# Reshaping a minibinder for a DinB-like protein

The starting design is a helical minibinder of 74 residues that rests its third and fourth helices against a DinB-like domain-containing protein from the Bacteroidota/Chlorobiota group. The structures and binding outcomes described here are all computational predictions, not experimental measurements.

Target sequence: MTARPRPEEYAPFYAGYIDAVPDVDLFETLETQPVELDQLLAEADPDYAYEPGKWAVLQVIQHMADTERVFAFRALWWARGETSPLAGFDQDDWMPHAPEQSLGEAFTEFLAIRASTLALFQPLAPEAWGRGGEASGHHMTVRAAAWVLAGHVEHHTRILRERYGLG

Starting design: SVAEETLEFMKKLGAFSEKELAEFEEDAKGFSEAQLKFLLLTLRRSKEQGFSPEQIKGIALSIVQIFKIQNANR

On the binder's third helix, Phe38 and Leu41 lie against a largely nonpolar patch that includes the target's Pro34, Val35, Phe107, Leu111 and Leu118. Further along, binder Arg45 forms a salt bridge with target Asp38, and binder Gln49 reaches the target's Gly104, Glu105 and Thr108. The fourth helix meets the target's Phe27, Glu31, Ala119 and Gln122.

Each variant is compared with the parent sequence, meaning the best design up to that point. Changes are always made in the binder.

## Isoleucine at 38, methionine at 70

This variant has isoleucine in place of Phe38, which contacts the target's Pro34, Arg114, Ala115 and Leu118, and methionine in place of Gln70, which meets the target's Phe27 and Gln122. The calculation strongly disfavors the pair and finds no reliable binding arrangement. Isoleucine may fail to cover the surface that the ring spans, though either change could be responsible.

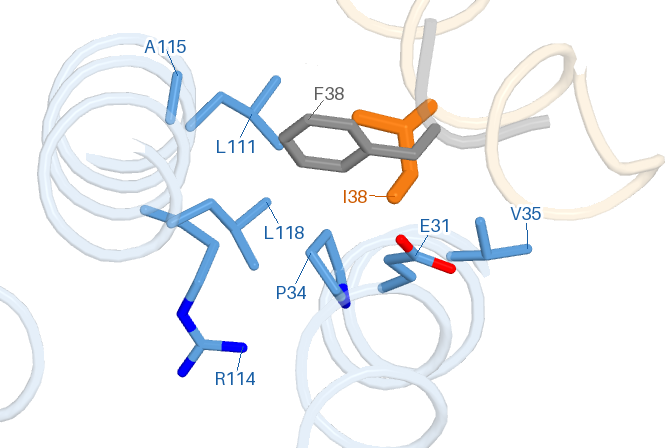
Isoleucine in place of Phe38, near target Pro34, Arg114, Ala115 and Leu118, with the old side chain gray, the new one orange and target residues blue. Only one of the repeated predictions is pictured each time, with dashes for its possible hydrogen bonds; the text goes by what most predictions agree on, which may be fewer bonds.

## Alanine at 41, methionine at 49, leucine at 67, lysine at 69

Alanine goes in place of Leu41, methionine in place of Gln49, leucine in place of Phe67 and lysine in place of Ile69. In the parent, Leu41 sits among the target's Pro34, Val35, Asp38, Phe107 and Leu111, while the others touch the target's 104–108 stretch, Glu31 and Gln122, respectively. The set is predicted to be very harmful, and no dependable complex emerges. A gap left by alanine is one plausible cause among several.

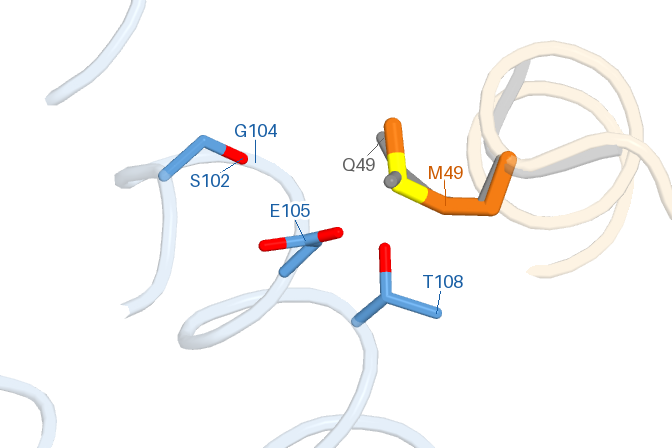
Methionine in place of Gln49, near target Gly104, Glu105 and Thr108.

## Valine at 13, lysine at 74

Here valine stands in place of Leu13, a first-helix residue with no lasting target contact, and lysine in place of Arg74, which pairs with target Asp25. The calculation favors this variant, and it becomes the parent sequence. Neither new residue holds a steady contact, so the terminal salt bridge appears dispensable. Binder Arg45 now also touches target Phe107, but the contacts do not really explain the gain.

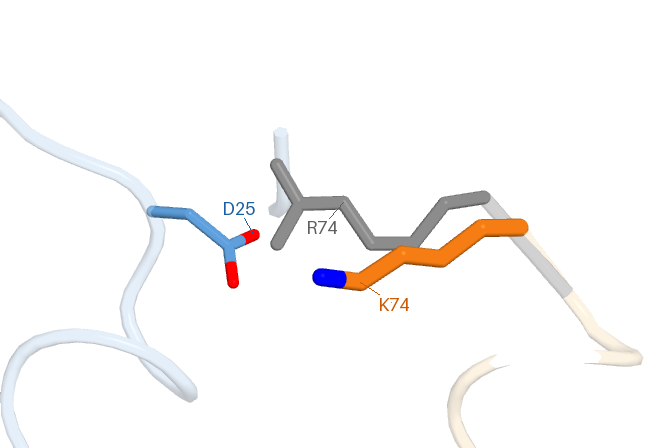
Lysine in place of Arg74, shown with target Asp25.

## Glutamine at 38, leucine at 70

Glutamine in place of Phe38 alters the residue lying between target Pro34 and Leu118. It comes with leucine in place of Gln70, which in this parent touches the target's Phe27 and Gln122 and hydrogen-bonds to its Glu31. The predicted effect is severely deleterious, with no trustworthy placement of the binder. An amide probably suits the nonpolar patch poorly, but the lost hydrogen bond could also matter.

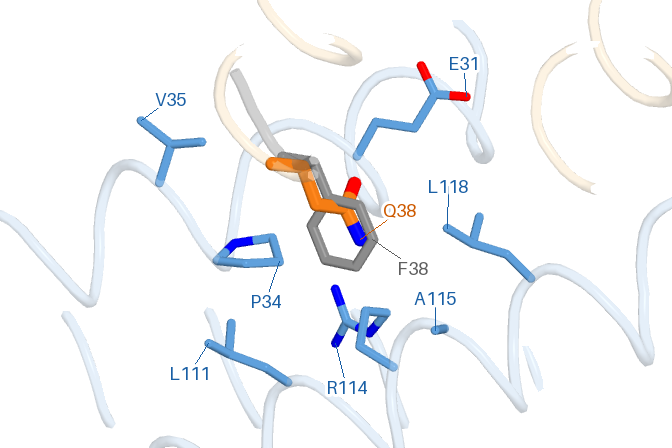
Glutamine in place of Phe38, near target Pro34, Arg114, Ala115 and Leu118.

## Histidine at 41, aspartate at 45

The variant carries histidine in place of Leu41 and aspartate in place of Arg45. Both old residues touch the target's Asp38, Phe107 and Leu111. The calculation strongly disfavors the changes and cannot settle on a complex. Histidine brings polarity to a greasy site, and aspartate would face an acid with a like charge, so both are suspects.

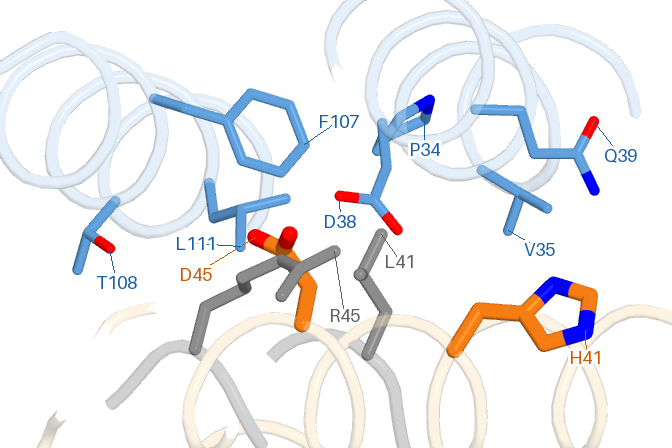
Histidine in place of Leu41 and aspartate in place of Arg45, near target Val35, Asp38, Phe107 and Leu111.

## Alanine at 45

Alanine in place of Arg45 is the only change, removing the side chain that pairs with target Asp38 and leans on target Phe107 and Leu111. It is predicted to be harmful. The alanine merely grazes the target's Thr108 and Leu111. Arginine likely does two jobs here, supplying a charged tip for the acid and a long stem for the nonpolar surface.

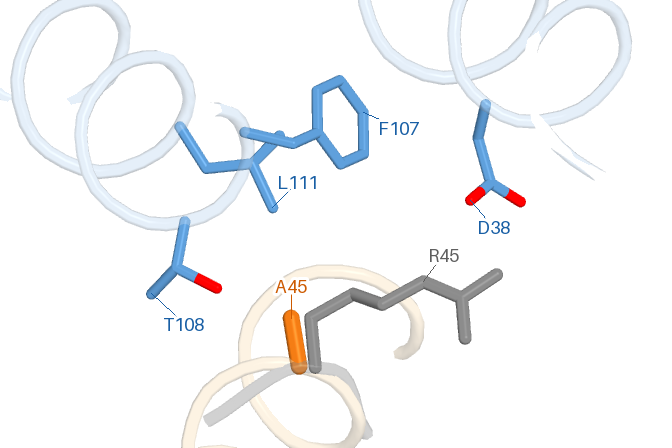
Alanine in place of Arg45, near target Asp38, Phe107, Thr108 and Leu111.

## Asparagine at 41, glutamine at 73

Asparagine is put in place of Leu41, the neighbor of target Val35, Phe107 and Leu111, and glutamine in place of Asn73, which only brushes target Gln122. Together they are predicted to be highly deleterious, leaving the binder's position uncertain. Asparagine is close to leucine in size, so burying its polar group is a likely cost, although the change is not tested alone.

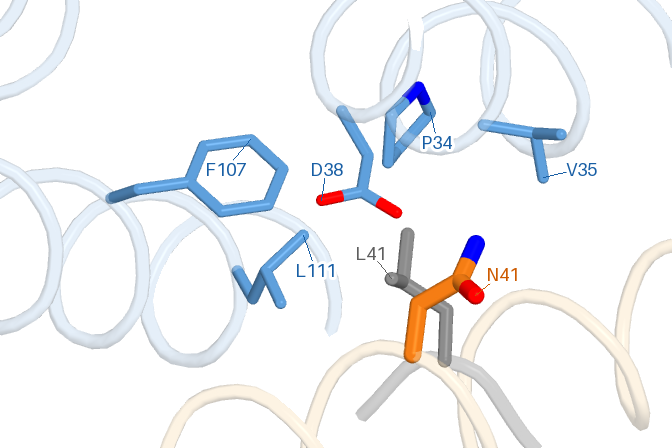
Asparagine in place of Leu41, near target Pro34, Val35, Phe107 and Leu111.

## Glutamate at 49, leucine at 73

This variant places glutamate where Gln49 meets the target's Gly104, Glu105 and Thr108, and has leucine in place of Asn73, at the fringe of target Gln122. The calculation disfavors it. Leucine makes fuller contact with that glutamine, and the glutamate keeps the old neighbors but brings a negative charge close to target Glu105. Repulsion may outweigh the added packing.

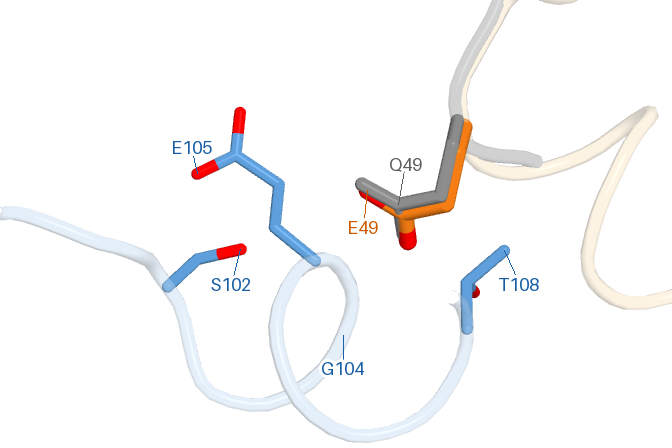
Glutamate in place of Gln49, near target Gly104, Glu105 and Thr108.

## Phenylalanine at 41, histidine at 45, alanine at 49, arginine at 73

Along the third helix, phenylalanine goes in place of Leu41, histidine in place of Arg45 and alanine in place of Gln49, a row that runs from target Pro34 past Asp38 to Gly104. Arginine in place of Asn73, beside target Gln122, completes the variant. It is predicted to be very harmful, and no credible docking results. Crowding at 41 and loss of the salt bridge are possible reasons that cannot be separated.

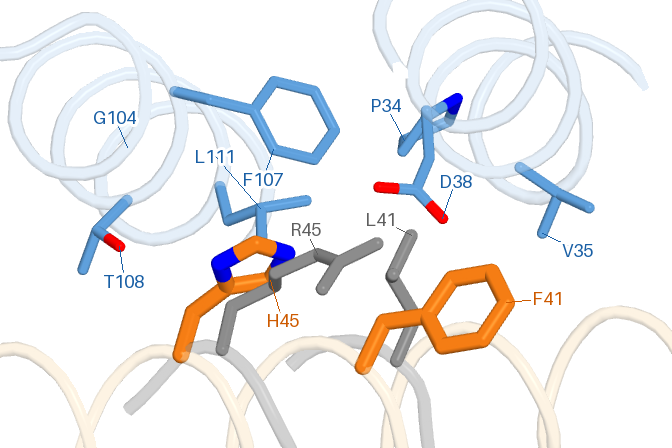
Phenylalanine in place of Leu41 and histidine in place of Arg45, near target Val35, Asp38, Phe107 and Leu111.

## Arginine at 35, valine at 45 and 69, methionine at 70

The changes are arginine in place of Gln35, valine in place of both Arg45 and Ile69, and methionine in place of Gln70. The two glutamines hydrogen-bond to target Glu31, Arg45 pairs with target Asp38, and Ile69 skims target Gln122. This combination is strongly disfavored by the calculation.

Binder Arg35 gains a salt bridge to target Glu31, and binder Val45 touches the target's Phe107, Thr108 and Leu111. However, the bridge to target Asp38 and the hydrogen bond from position 70 disappear, as do the contacts of binder Lys37 with target Val35 and binder Gln49 with target Thr108. The new charge pair apparently cannot offset these losses.

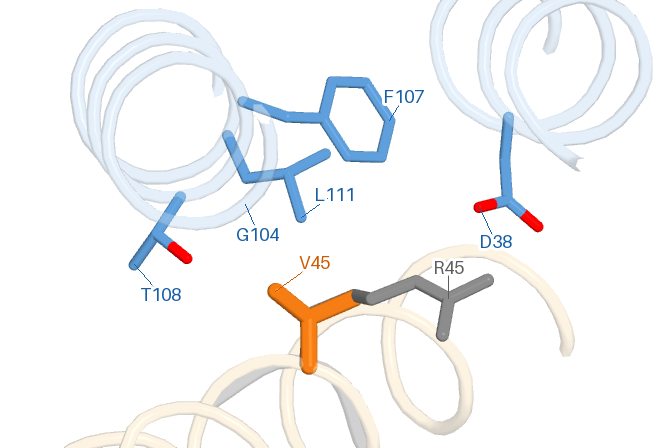
Valine in place of Arg45, near target Asp38, Phe107, Thr108 and Leu111.

## Tyrosine at 34 and 35

Tyrosine is used in place of Ala34, which lightly touches the target's Glu31 and Thr32, and in place of Gln35, which hydrogen-bonds to that same glutamate. A large deleterious effect is predicted, with no well-defined complex. The rings may be too bulky for this polar edge.

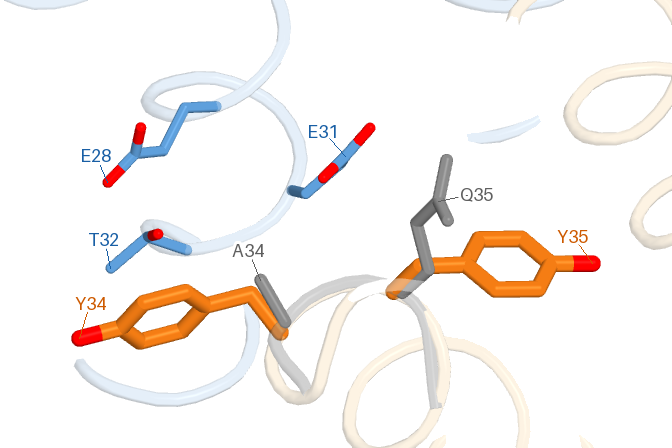
Tyrosine in place of Ala34 and Gln35, near target Glu28, Glu31 and Thr32.

## Proline at 41

Proline in place of Leu41 changes only the residue nestled among the target's Pro34, Val35, Phe107 and Leu111. The calculation strongly disfavors it and offers no reliable binding mode. Proline lacks both leucine's reach and a backbone hydrogen-bond donor, so it may distort the helix as well as leave the patch uncovered.

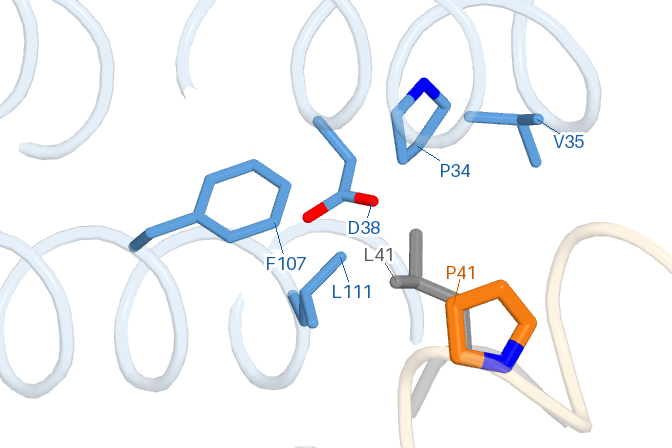
Proline in place of Leu41, laid onto the earlier design's pose near target Pro34, Val35, Phe107 and Leu111.

## Proline at 34

Proline in place of Ala34 affects a residue in light contact with the target's Glu31 and Thr32. The change is predicted to be neutral, and the parent sequence is retained. The proline just brushes those residues and target Glu28. It is probably tolerated because it sits in the helix's first turn, where the backbone needs no donor.

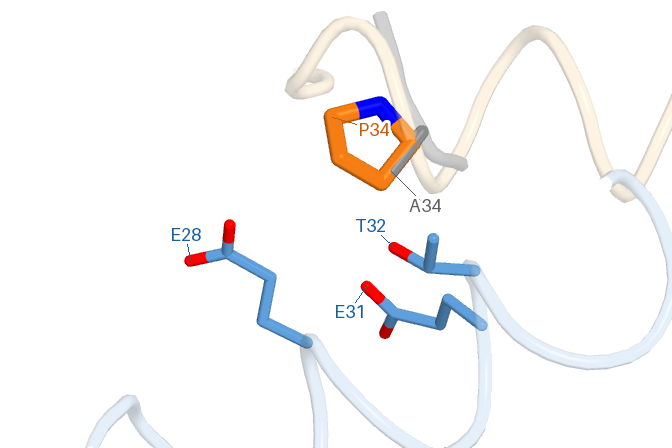
Proline in place of Ala34, near target Glu28, Glu31 and Thr32.

## Asparagine at 49, threonine at 66

Asparagine comes in place of Gln49, next to the target's Gly104, Glu105 and Thr108, and threonine in place of Ile66, which rests on the target's Leu118 and Ala119. The pair is predicted to be beneficial and is carried forward.

The asparagine hydrogen-bonds to target Thr108 and to the backbone of target Glu105, while the threonine keeps isoleucine's partners. Binder Phe38 adds a contact with target Glu31 and binder Ile63 one with target Ala115, though binder Lys37 leaves target Val35. The shorter amide may fit the polar groups better, but the credit belongs to the pair.

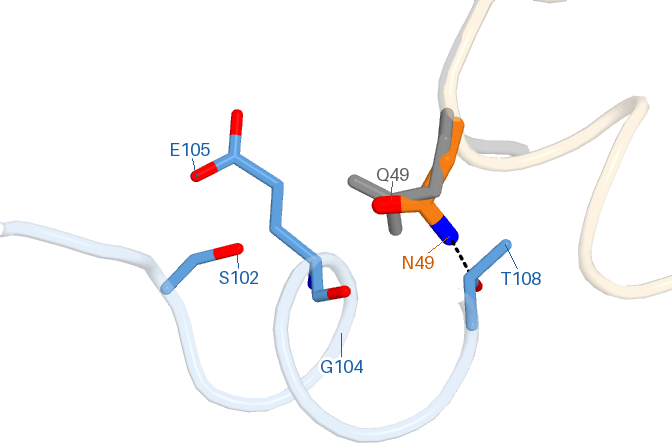
Asparagine in place of Gln49, near target Gly104, Glu105 and Thr108.

## Phenylalanine at 46

This variant has phenylalanine in place of Ser46, a third-helix residue that scarcely reaches target Thr108. The calculation favors the change, which joins the parent sequence. The ring lies against the target's Thr108 and Ala112, probably extending the nonpolar interface over surface that serine leaves open.

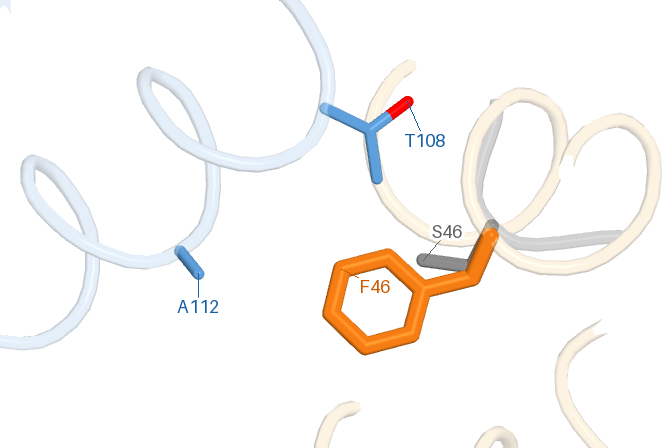
Phenylalanine in place of Ser46, near target Thr108 and Ala112.

## Leucine at 46, valine at 67

Leucine goes in place of Phe46, which covers the target's Thr108 and Ala112, and valine in place of Phe67, which leans on target Glu31. The result is predicted to be very harmful. Leucine only grazes target Thr108, and valine has no steady partner. Binder Lys37, Arg45 and Asn49 pick up contacts with target Val35, Thr108 and Glu105, respectively, but these seem a poor exchange for the reach of the rings.

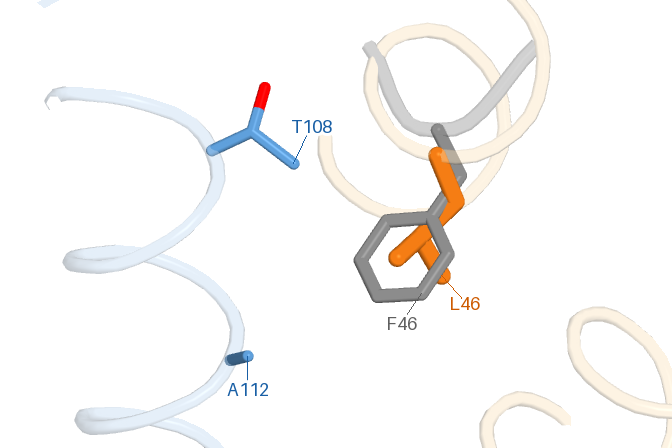
Leucine in place of Phe46, near target Thr108 and Ala112.

## Arginine at 38, phenylalanine at 42, valine at 63, tyrosine at 67

Arginine in place of Phe38 and phenylalanine in place of Thr42 alter the third helix, where the old ring spans target Pro34 to Leu118 and the threonine skims target Leu111. On the fourth helix are valine in place of Ile63, which touches target Ala115, and tyrosine in place of Phe67, which touches target Glu31. The calculation strongly disfavors the variant and yields no convincing complex. Buried charge at 38 or crowding at 42 could each contribute.

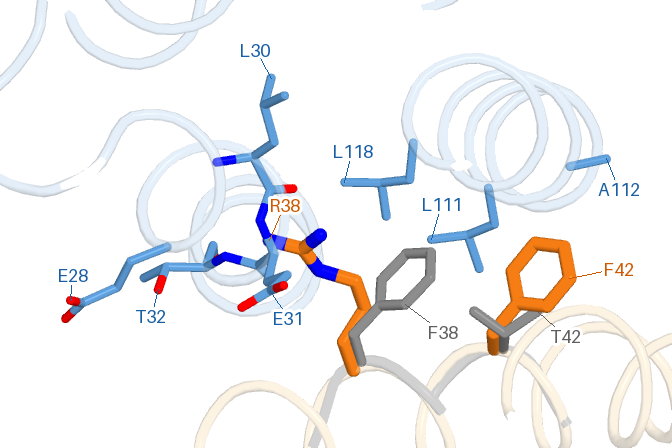
Arginine in place of Phe38 and phenylalanine in place of Thr42, laid onto the earlier design's pose near target Glu31, Leu111 and Leu118.

## Isoleucine at 6, asparagine at 27, histidine at 51, glutamate at 70

Isoleucine in place of Thr6 and asparagine in place of Asp27 affect residues with no lasting target contact. They come with histidine in place of Phe51, a loop residue brushing target Thr108, and glutamate in place of Gln70, which touches the target's Phe27 and Gln122 and hydrogen-bonds to its Glu31. The set is predicted to be helpful and becomes the parent sequence.

Contacts at 6, 27 and 51 are unchanged. Binder Glu70 now hydrogen-bonds to target Gln122, which also gains a contact from binder Thr66 and a hydrogen bond to its backbone from binder Asn73. Binder Ile69 loses its backbone hydrogen bond there, and binder Gln35 no longer rests on target Glu31. The rearrangement around the target's glutamine may help, but Glu70 also sits near the like charges of target Asp25 and Glu31, and no single change can be credited.

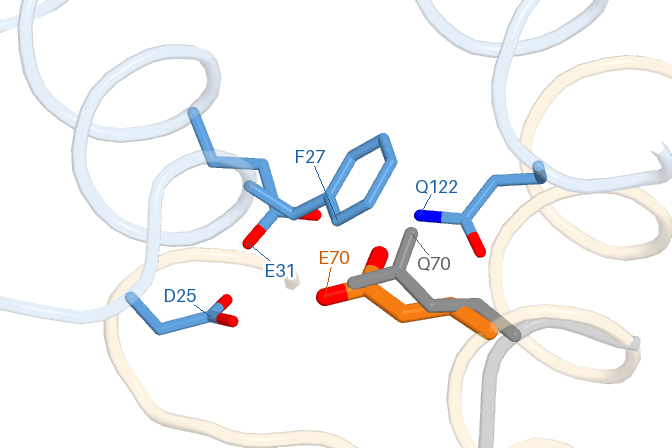
Glutamate in place of Gln70, near target Asp25, Phe27, Glu31 and Gln122.

## The resulting design

The best design overall carries Ile6, Val13, Asn27, Phe46, Asn49, His51, Thr66, Glu70 and Lys74. The calculation strongly favors it over the starting design and models its interface with confidence.

Final sequence: SVAEEILEFMKKVGAFSEKELAEFEENAKGFSEAQLKFLLLTLRRFKENGHSPEQIKGIALSIVQTFKIENANK

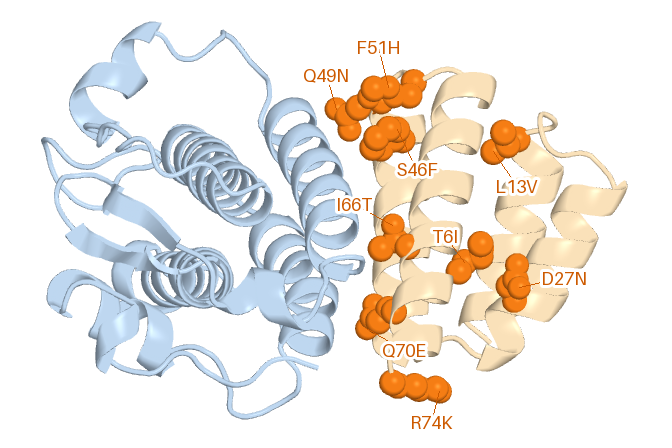
The whole final complex, with the target pale blue, the binder pale orange and side chains that differ from the start as orange spheres.

## What this target wants from a binder

The predictions favor a nonpolar center on the binder's third helix: phenylalanine at 38 against target Pro34, Ala115 and Leu118, and leucine at 41 against target Val35, Phe107 and Leu111. Every variant altering either is strongly disfavored, although nearly all carry other changes too. Single changes support arginine at 45, paired with target Asp38, and phenylalanine at 46, over target Thr108 and Ala112.

At the edges, the evidence comes from combined changes. It favors a short, neutral amide at 49 for target Thr108 and the Glu105 backbone, keeping the ring at 67 beside target Glu31, and polar residues at 66, 70 and 73 around target Gln122.

The calculations argue against proline at 41 and against shortening Arg45. Less directly, they discourage polar side chains at 38 or 41, acids at 45 or 49, and paired bulky rings at 34 and 35.